# Side-chain replacements in a minibinder against a Chryseobacterium response regulator

The target was a response regulator from Chryseobacterium, possibly a single domain of the protein. Its site combined hydrophobic helical surfaces with neighbouring loops and charged residues.

Target sequence: MSISIAIVEDEKNYNNALKKVIDYQTDMKVIAQFFDGNTALKNLYDLSPDVVMMDIQLQDMLGIDIIEKLRKGLPQTQFIMCTSFENDEMIFNSLKAGAMGYLIKGESMDKILSSIRDVYNGGAPMSFSIARRVLSHFERNTIEIKEFEELTKRETEIVEL

Starting minibinder, 88 residues: GERERLRRLYLERIARFLSQFASAVFNAIVDYVDDPEKKEELRREAREAAREQRRELEEAADKDPEALVEVGRKYFRRMIEIAREVLQ

This is the structural model for those sequences.
């Protein structure tokens, strides 16, 4: 059974390149391509893909906002952020939104493919450059876990009612 | 009752998130290490930390669910510190 993937990416050439590389694999298939956030929000619930490749910044909204809105209704869907942004704030906001994977667009296609397989199997792949930035923000004398506890609390509120 | 069950679910989600995030950072850093002997040493340390966390989670789950988050924080700090030292 193939891993079902949806791509949410407004840059047409990159979106299509991802589809070609993924569909060449025998163990995965792109079941939908979205080129803006609004159509992704409208359709991802019904598709329920196994993995979503999500850009952080889309023409009409932030991919982070899509994840926050959809995770409540797609508990088995895993999100991988794949983005050209390495800004520390966007990195942390993406992680707080609950993405299970975080890659930069400069990653090799082999790394992207292995990351899809990893997250499908319960992993949380991360680009080295992103991990370095995460480490630089956790000063040796203080780890700021509070921000991540607040994200988890928000995700849990659906169940408390 | 139901409120206690929901609170346990909440505490378990926090601990799981902390564990997964710490592991993701650690694995990304270990993949960067070229020396195969050092890489295996780091993986061995990670396996030991994971076993200790599993043991502590099992103890907390039966006796003190509030401790689940502290187990997650302990694991998080350990994994992040190991990863940071790799980059020194």
């Amino acid at each position: 059974m193939s891993i079902s993937i949806a791509i949410v990416e407004d840059e047409k050439n990159y979106n299509n390149a991802l589809k070609k590389v993924i569909d060449y694999q025998t163990d995965m298939k792109v079941i939908a391509q979205f080129f803006d956030g609004n159509t992704a929000l409208k359709n991802l619930y019904d598709l329920s893909p196994d993995v979503v490749m999500m850009d952080i910044q889309l023409q009409d909204m932030l991919g982070i906002d899509i994840i926050e809105k959809l995770r409540k209704g797609l508990p088995q869907t895993q999100f991988i952020m794949c983005t050209s942004f390495e800004n520390d704030e966007m990195i942390f906001n993406s992680l707080k939104a609950g993405a299970m994977g975080y890659l930069i667009k400069g990653e090799s296609m082999d790394k992207i493919l292995s990351s899809i397989r990893d997250v499908y199997n319960g992993g949380a792949p991360m680009s080295f450059s992103i991990a370095r930035r995460v480490l630089s923000h956790f000063e040796r004398n203080t780890i700021e876990i509070k921000e991540f506890e607040e994200l988890t609390k928000r995700e849990t509120e659906i169940v408390e009612l | 009752g139901e409120r206690e069950r929901l609170r346990r679910l909440y505490l378990e989600r926090i601990a799981r998130f902390l564990s997964q995030f710490a592991s993701a950072v650690f694995n990304a850093i270990v993949d960067y290490v070229d020396d195969p002997e050092k890489k295996e040493e780091l993986r061995r340390e990670a396996r030991e930390a994971a076993r200790e966390q599993r043991r502590e989670l099992e103890e907390a789950a039966d006796k003190d669910p509030e401790a689940l988050v502290e187990v997650g924080r302990k694991y998080f700090r350990r994994m992040i510190e190991i990863a940071r030292e790799v980059l020194q």

Binder helices 1 and 3 initially covered target residues including Met126, Phe128, Leu135, Phe138 and Ile145. In each round, a script made replacements in the incumbent, the best binder design up to that point. All structures and binding outcomes were computational predictions, and none was measured experimentally.

1. Changing isoleucine 29 to glutamate and arginine 77 to methionine gave a design that ranked lower than the start. The variant could not be placed reliably on the target. Ile29, in helix 1, had lain against target Phe128, Ala131 and Leu135, whereas Arg77, in helix 3, only grazed target Ile145. A carboxylate facing that nonpolar patch was the likelier problem, although neither replacement was tested alone.

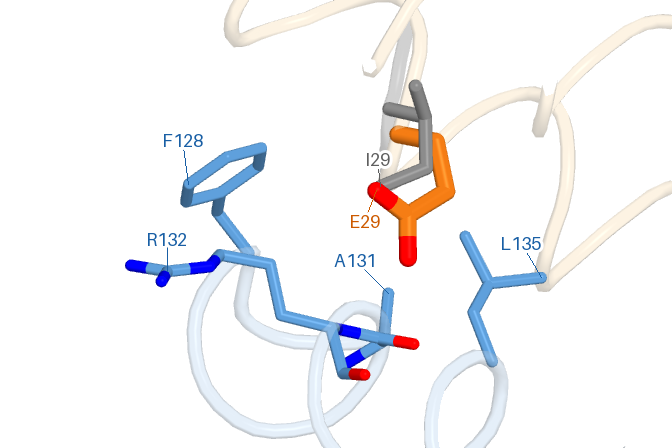
Isoleucine 29 to glutamate, overlaid on the earlier pose, with the old side chain gray, the new one orange and target Phe128, Ala131, Arg132 and Leu135 blue. These views use one predicted model apiece and draw its polar contacts as dashes; the text goes by what most predictions agree on, which may be fewer bonds.

2. A weaker binder was expected from leucine 6 to glutamine, arginine 77 to asparagine and alanine 83 to glutamate. No dependable pose emerged. Leu6, early in helix 1, had met target Val159 and Glu160, and Ala83, in helix 3, had met target Leu135. Both nonpolar side chains became polar, and charge beside Leu135 may have been especially costly.

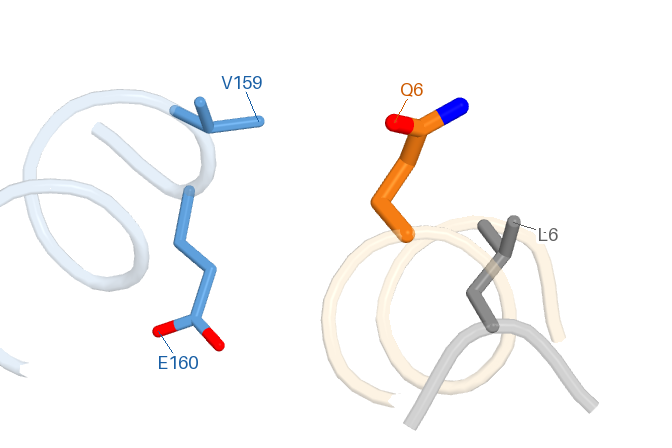
Leucine 6 to glutamine beside target Val159 and Glu160.

3. Together, leucine 6 to alanine, alanine 83 to leucine and arginine 84 to leucine left the ranking about level and were not kept. Ala6 had no steady partner, Leu83 still met target Leu135, and Leu84 engaged target Leu135 and Glu139, where arginine had only brushed the former. The pose shifted, however, and binder Val25 and Ile29 lost contact with Leu135, so gains and losses may have cancelled.

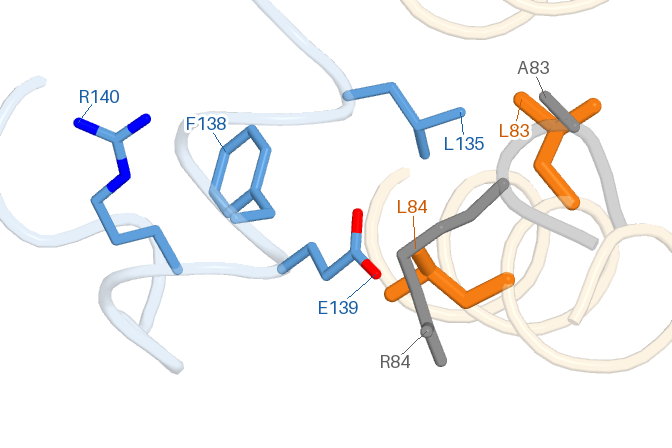
Arginine 84 to leucine and alanine 83 to leucine near target Leu135, Phe138 and Glu139.

4. With leucine 87 to phenylalanine, the design ranked about the same, and the incumbent stayed. At the end of helix 3, the ring retained leucine's contacts with target Phe128 and Leu135 but not Arg132, while binder Arg84 gained a hydrogen bond to the Leu135 backbone. The position apparently accommodated either hydrophobic side chain.

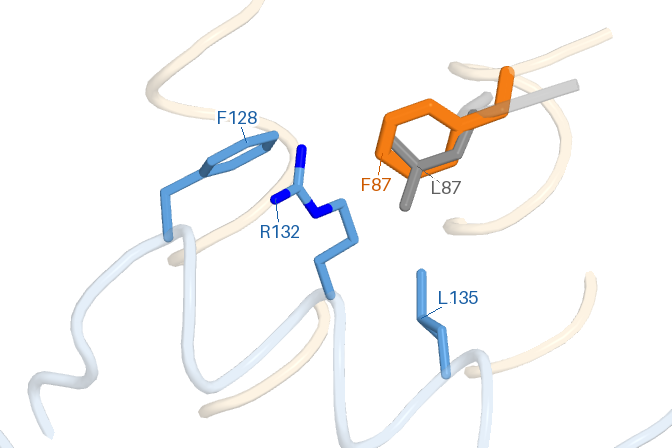
Leucine 87 to phenylalanine with target Phe128, Arg132 and Leu135.

5. The combination of tyrosine 10 to arginine, alanine 24 to glycine and isoleucine 80 to leucine ranked higher and became the incumbent. In helix 1, Arg10 kept target Thr156 but lost Lys153, and Gly24 only skimmed target Ala124, where alanine had engaged both it and Met126. In helix 3, Leu80 reached target Phe138 as well as Leu135, and elsewhere binder Phe17 gained target Met100. Better hydrophobic fit plausibly outweighed the losses, but no single replacement could be credited.

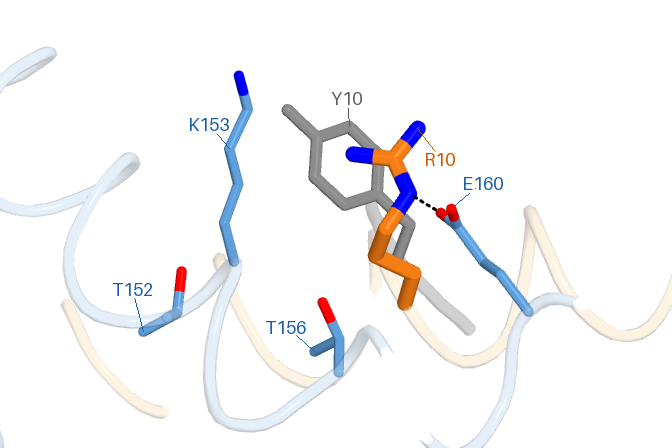
Tyrosine 10 to arginine near target Thr152, Lys153, Thr156 and Glu160.

6. Changing glutamine 20 to arginine was expected to give a stronger binder, and this replacement was carried forward. From helix 1, glutamine had touched target Met100 and Gly122, hydrogen bonding to the latter's backbone. Arginine preserved these interactions and added hydrogen bonds to target Gln78 and the Gly123 backbone. Its longer reach and donor-rich guanidinium group probably suited the exposed carbonyls of this glycine-containing loop.

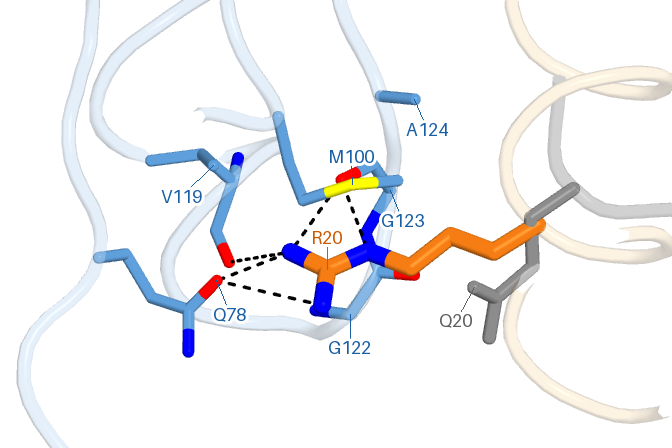
Glutamine 20 to arginine among target Gln78, Met100, Val119, Gly122 and Gly123.

7. Arginine 20 to threonine, isoleucine 29 to glutamine and alanine 83 to valine together ranked far lower. The complex was too uncertain to interpret. Threonine was presumably too short to reproduce arginine's hydrogen bonds, glutamine brought an amide to the patch around target Phe128, and valine put a branched side chain, less suited to helices, beside target Leu135. Any of these could have contributed.

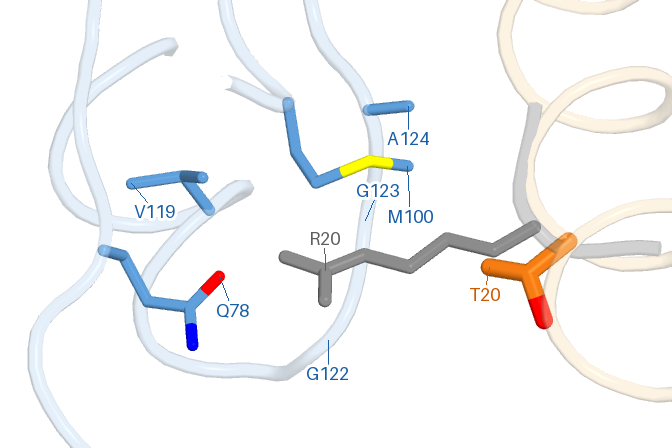
Arginine 20 to threonine, overlaid on the earlier pose, with target Gln78, Met100, Gly122 and Gly123.

8. A much weaker binder was predicted for alanine 28 to valine, phenylalanine 76 to tyrosine and alanine 83 to lysine. Its position on the target was unresolved. Ala28, in helix 1, had rested on target Met126, and Phe76, in helix 3, on target Phe138 and Phe148. Extra bulk at the first site, a hydroxyl at the second or lysine's charge beside target Leu135 may have disrupted the hydrophobic interface.

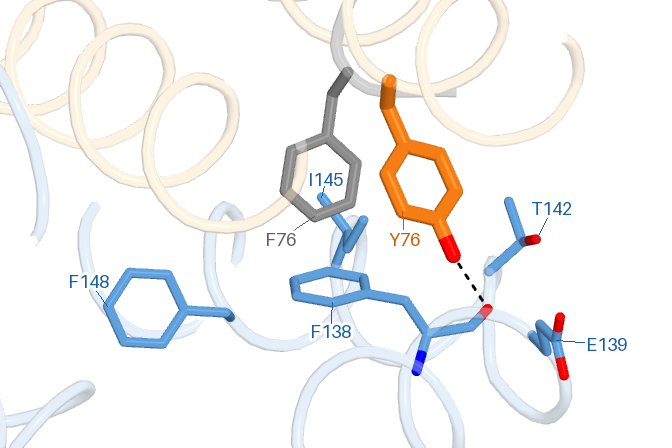
Phenylalanine 76 to tyrosine near target Phe138, Ile145 and Phe148.

9. The design carrying alanine 28 to leucine, arginine 73 to asparagine and leucine 87 to lysine ranked far lower. It lacked a trustworthy pose. Arg73, in helix 3, had scarcely reached target Glu149, while Leu87 had leaned on target Phe128 and Arg132, where lysine risked charge repulsion. Crowding against target Met126 was again plausible, though position 28 was never varied alone.

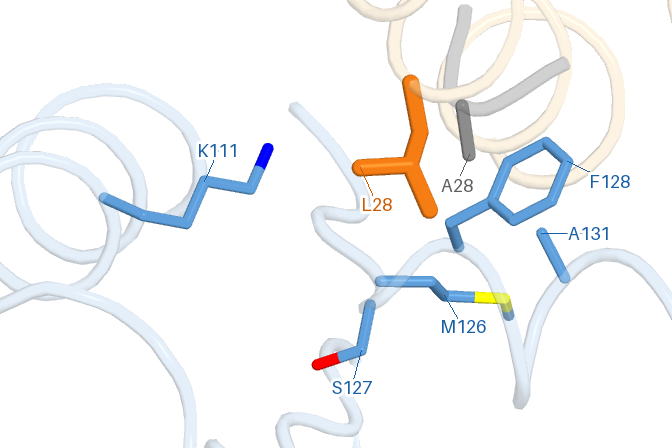
Alanine 28 to leucine beside target Met126, Ser127, Phe128 and Ala131.

10. Phenylalanine 21 to methionine, arginine 77 to phenylalanine and leucine 80 to glutamine were expected to make a weaker binder. Phe21, in helix 1, had spanned target Leu95, Met126 and Val134, of which methionine kept only Leu95. Gln80 lost target Phe138, and Phe77 met target Ile143 in place of Ile145. Thinner coverage of the hydrophobic centre was a reasonable explanation.

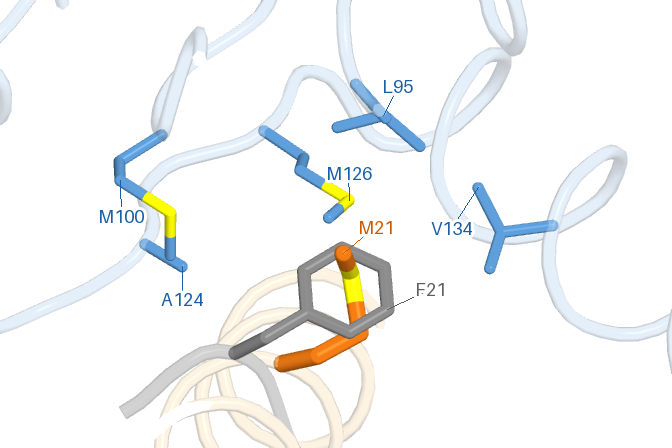
Phenylalanine 21 to methionine with target Leu95, Met100, Met126 and Val134.

11. On its own, arginine 10 to proline ranked lower. Arginine had made only glancing contact with target Glu160 in this incumbent, as proline did with target Thr156, so direct contacts explained little. Proline lacks a backbone amide hydrogen and may have distorted helix 1, consistent with binder Val25 losing target Val134.

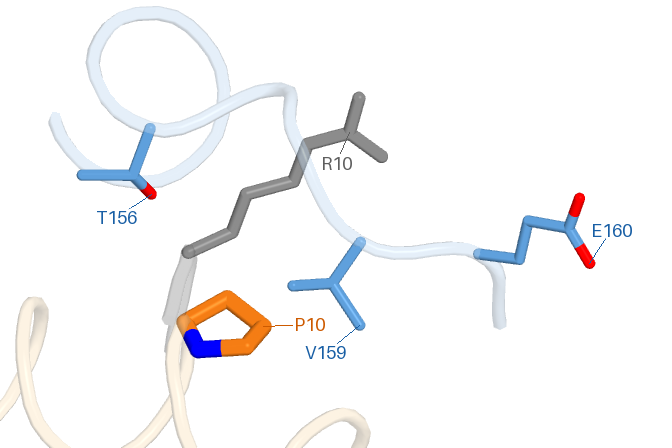
Arginine 10 to proline near target Thr156, Val159 and Glu160.

12. Pairing isoleucine 29 to serine with tyrosine 32 to phenylalanine produced an expected weaker binder. Phe32, further along helix 1, retained tyrosine's contact with target Phe128. Ser29 merely brushed target Phe128, Ala131 and Leu135 and no longer reached Arg132, which suggested that the small polar side chain left this patch underfilled.

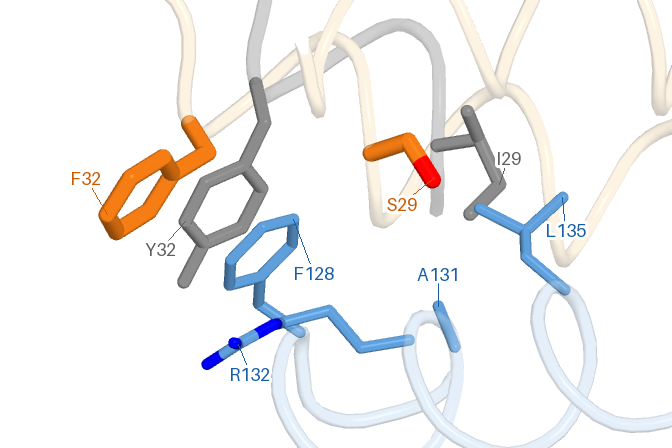
Isoleucine 29 to serine and tyrosine 32 to phenylalanine with target Phe128, Ala131, Arg132 and Leu135.

13. With isoleucine 29 to methionine, arginine 73 to glutamate and leucine 80 to valine, the design ranked far lower. Met29 kept all of isoleucine's partners, and Glu73 lightly touched target Ile143 and Ile145. The shorter Val80 lost target Phe138, and binder Leu87 lost target Phe128. These losses may have mattered, but the contacts did not account for so large a drop.

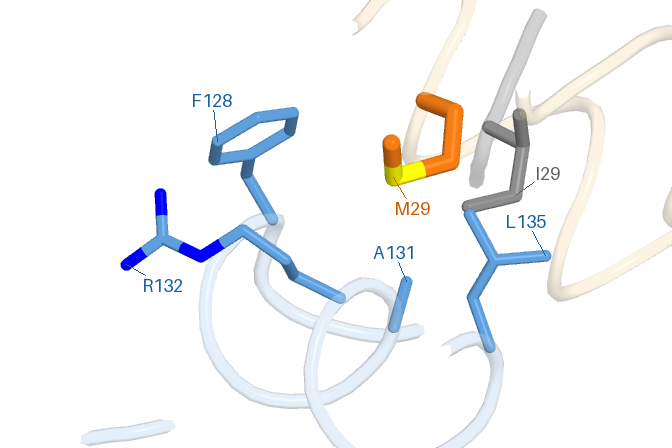
Isoleucine 29 to methionine among target Phe128, Ala131, Arg132 and Leu135.

14. Glutamate 12 to leucine with arginine 73 to glutamate ranked higher, and both replacements entered the incumbent. Position 12, in helix 1, had no steady target contact before or after. Glu73 exchanged arginine's marginal contact with target Glu149 for contacts with Ile143 and Ile145, including a hydrogen bond to the Ile145 backbone. Binder Arg10 also gained target Thr152 and Lys153, and binder Arg13 formed a salt bridge with target Glu155. A carboxylate can pair well with a backbone amide, but Glu73 had also appeared in round 13, so any benefit apparently depended on the accompanying residues.

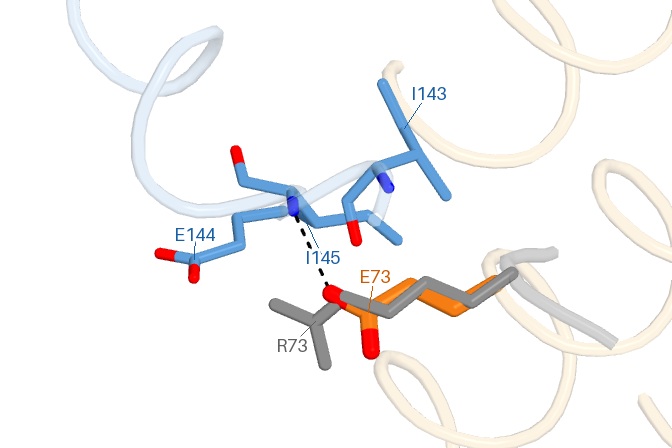
Arginine 73 to glutamate, with the old binder overlaid on the new pose, beside target Ile143, Glu144 and Ile145.

15. A weaker binder was expected from glutamate 2 to leucine, isoleucine 14 to proline and glutamate 59 to alanine. Positions 2 and 59, in helices 1 and 2, had no steady target partners in either design. Ile14 had nestled among target Ile145, Phe148, Glu149 and Thr152, whereas proline only grazed Thr156. Binder Arg10 and Phe17 also lost contacts, suggesting both lost packing and a disturbed helix 1.

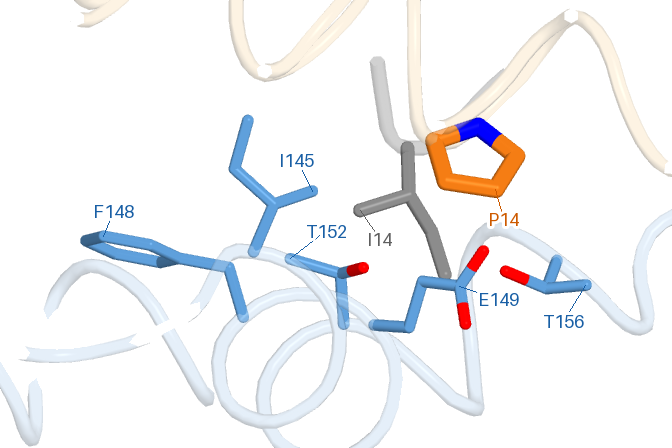
Isoleucine 14 to proline near target Ile145, Phe148, Glu149, Thr152 and Thr156.

The best design overall came from round 14 and ranked far higher than the start, with a confidently predicted interface. It carried Arg10, Gly24 and Leu80 from round 5, Arg20 from round 6, and Leu12 and Glu73 from round 14.

Final sequence: GERERLRRLRLLRIARFLSRFASGVFNAIVDYVDDPEKKEELRREAREAAREQRRELEEAADKDPEALVEVGEKYFRRMLEIAREVLQ

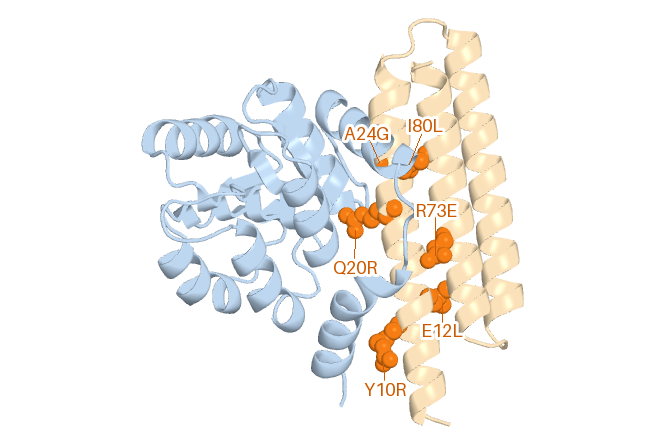
The final complex, with the target pale blue, the binder pale orange and side chains differing from the start as orange spheres.

The predictions favored a hydrophobic face across two binder helices. Ile14, Phe17, Leu18 and Phe21 covered the target surface around Leu95, Met100, Ile145 and Phe148. Binder Val25, Ile29, Tyr32, Phe76, Leu80 and Leu87 covered the region of target Phe128, Leu135 and Phe138. Alanine appeared preferable at binder position 28, while position 83 tolerated leucine and position 87 phenylalanine.

Around this face, the predictions favored polar side chains with specific partners. The clearest was binder Arg20, reaching target Gln78 and the backbone around Gly122. Binder Glu73 at the target Ile145 backbone and binder Arg13 opposite target Glu155 had less direct support. The predictions argued against proline within helix 1, polar residues at positions 29 and 80, charge at 83 and 87, and added bulk at 28, although most of these cautions rested on combined replacements.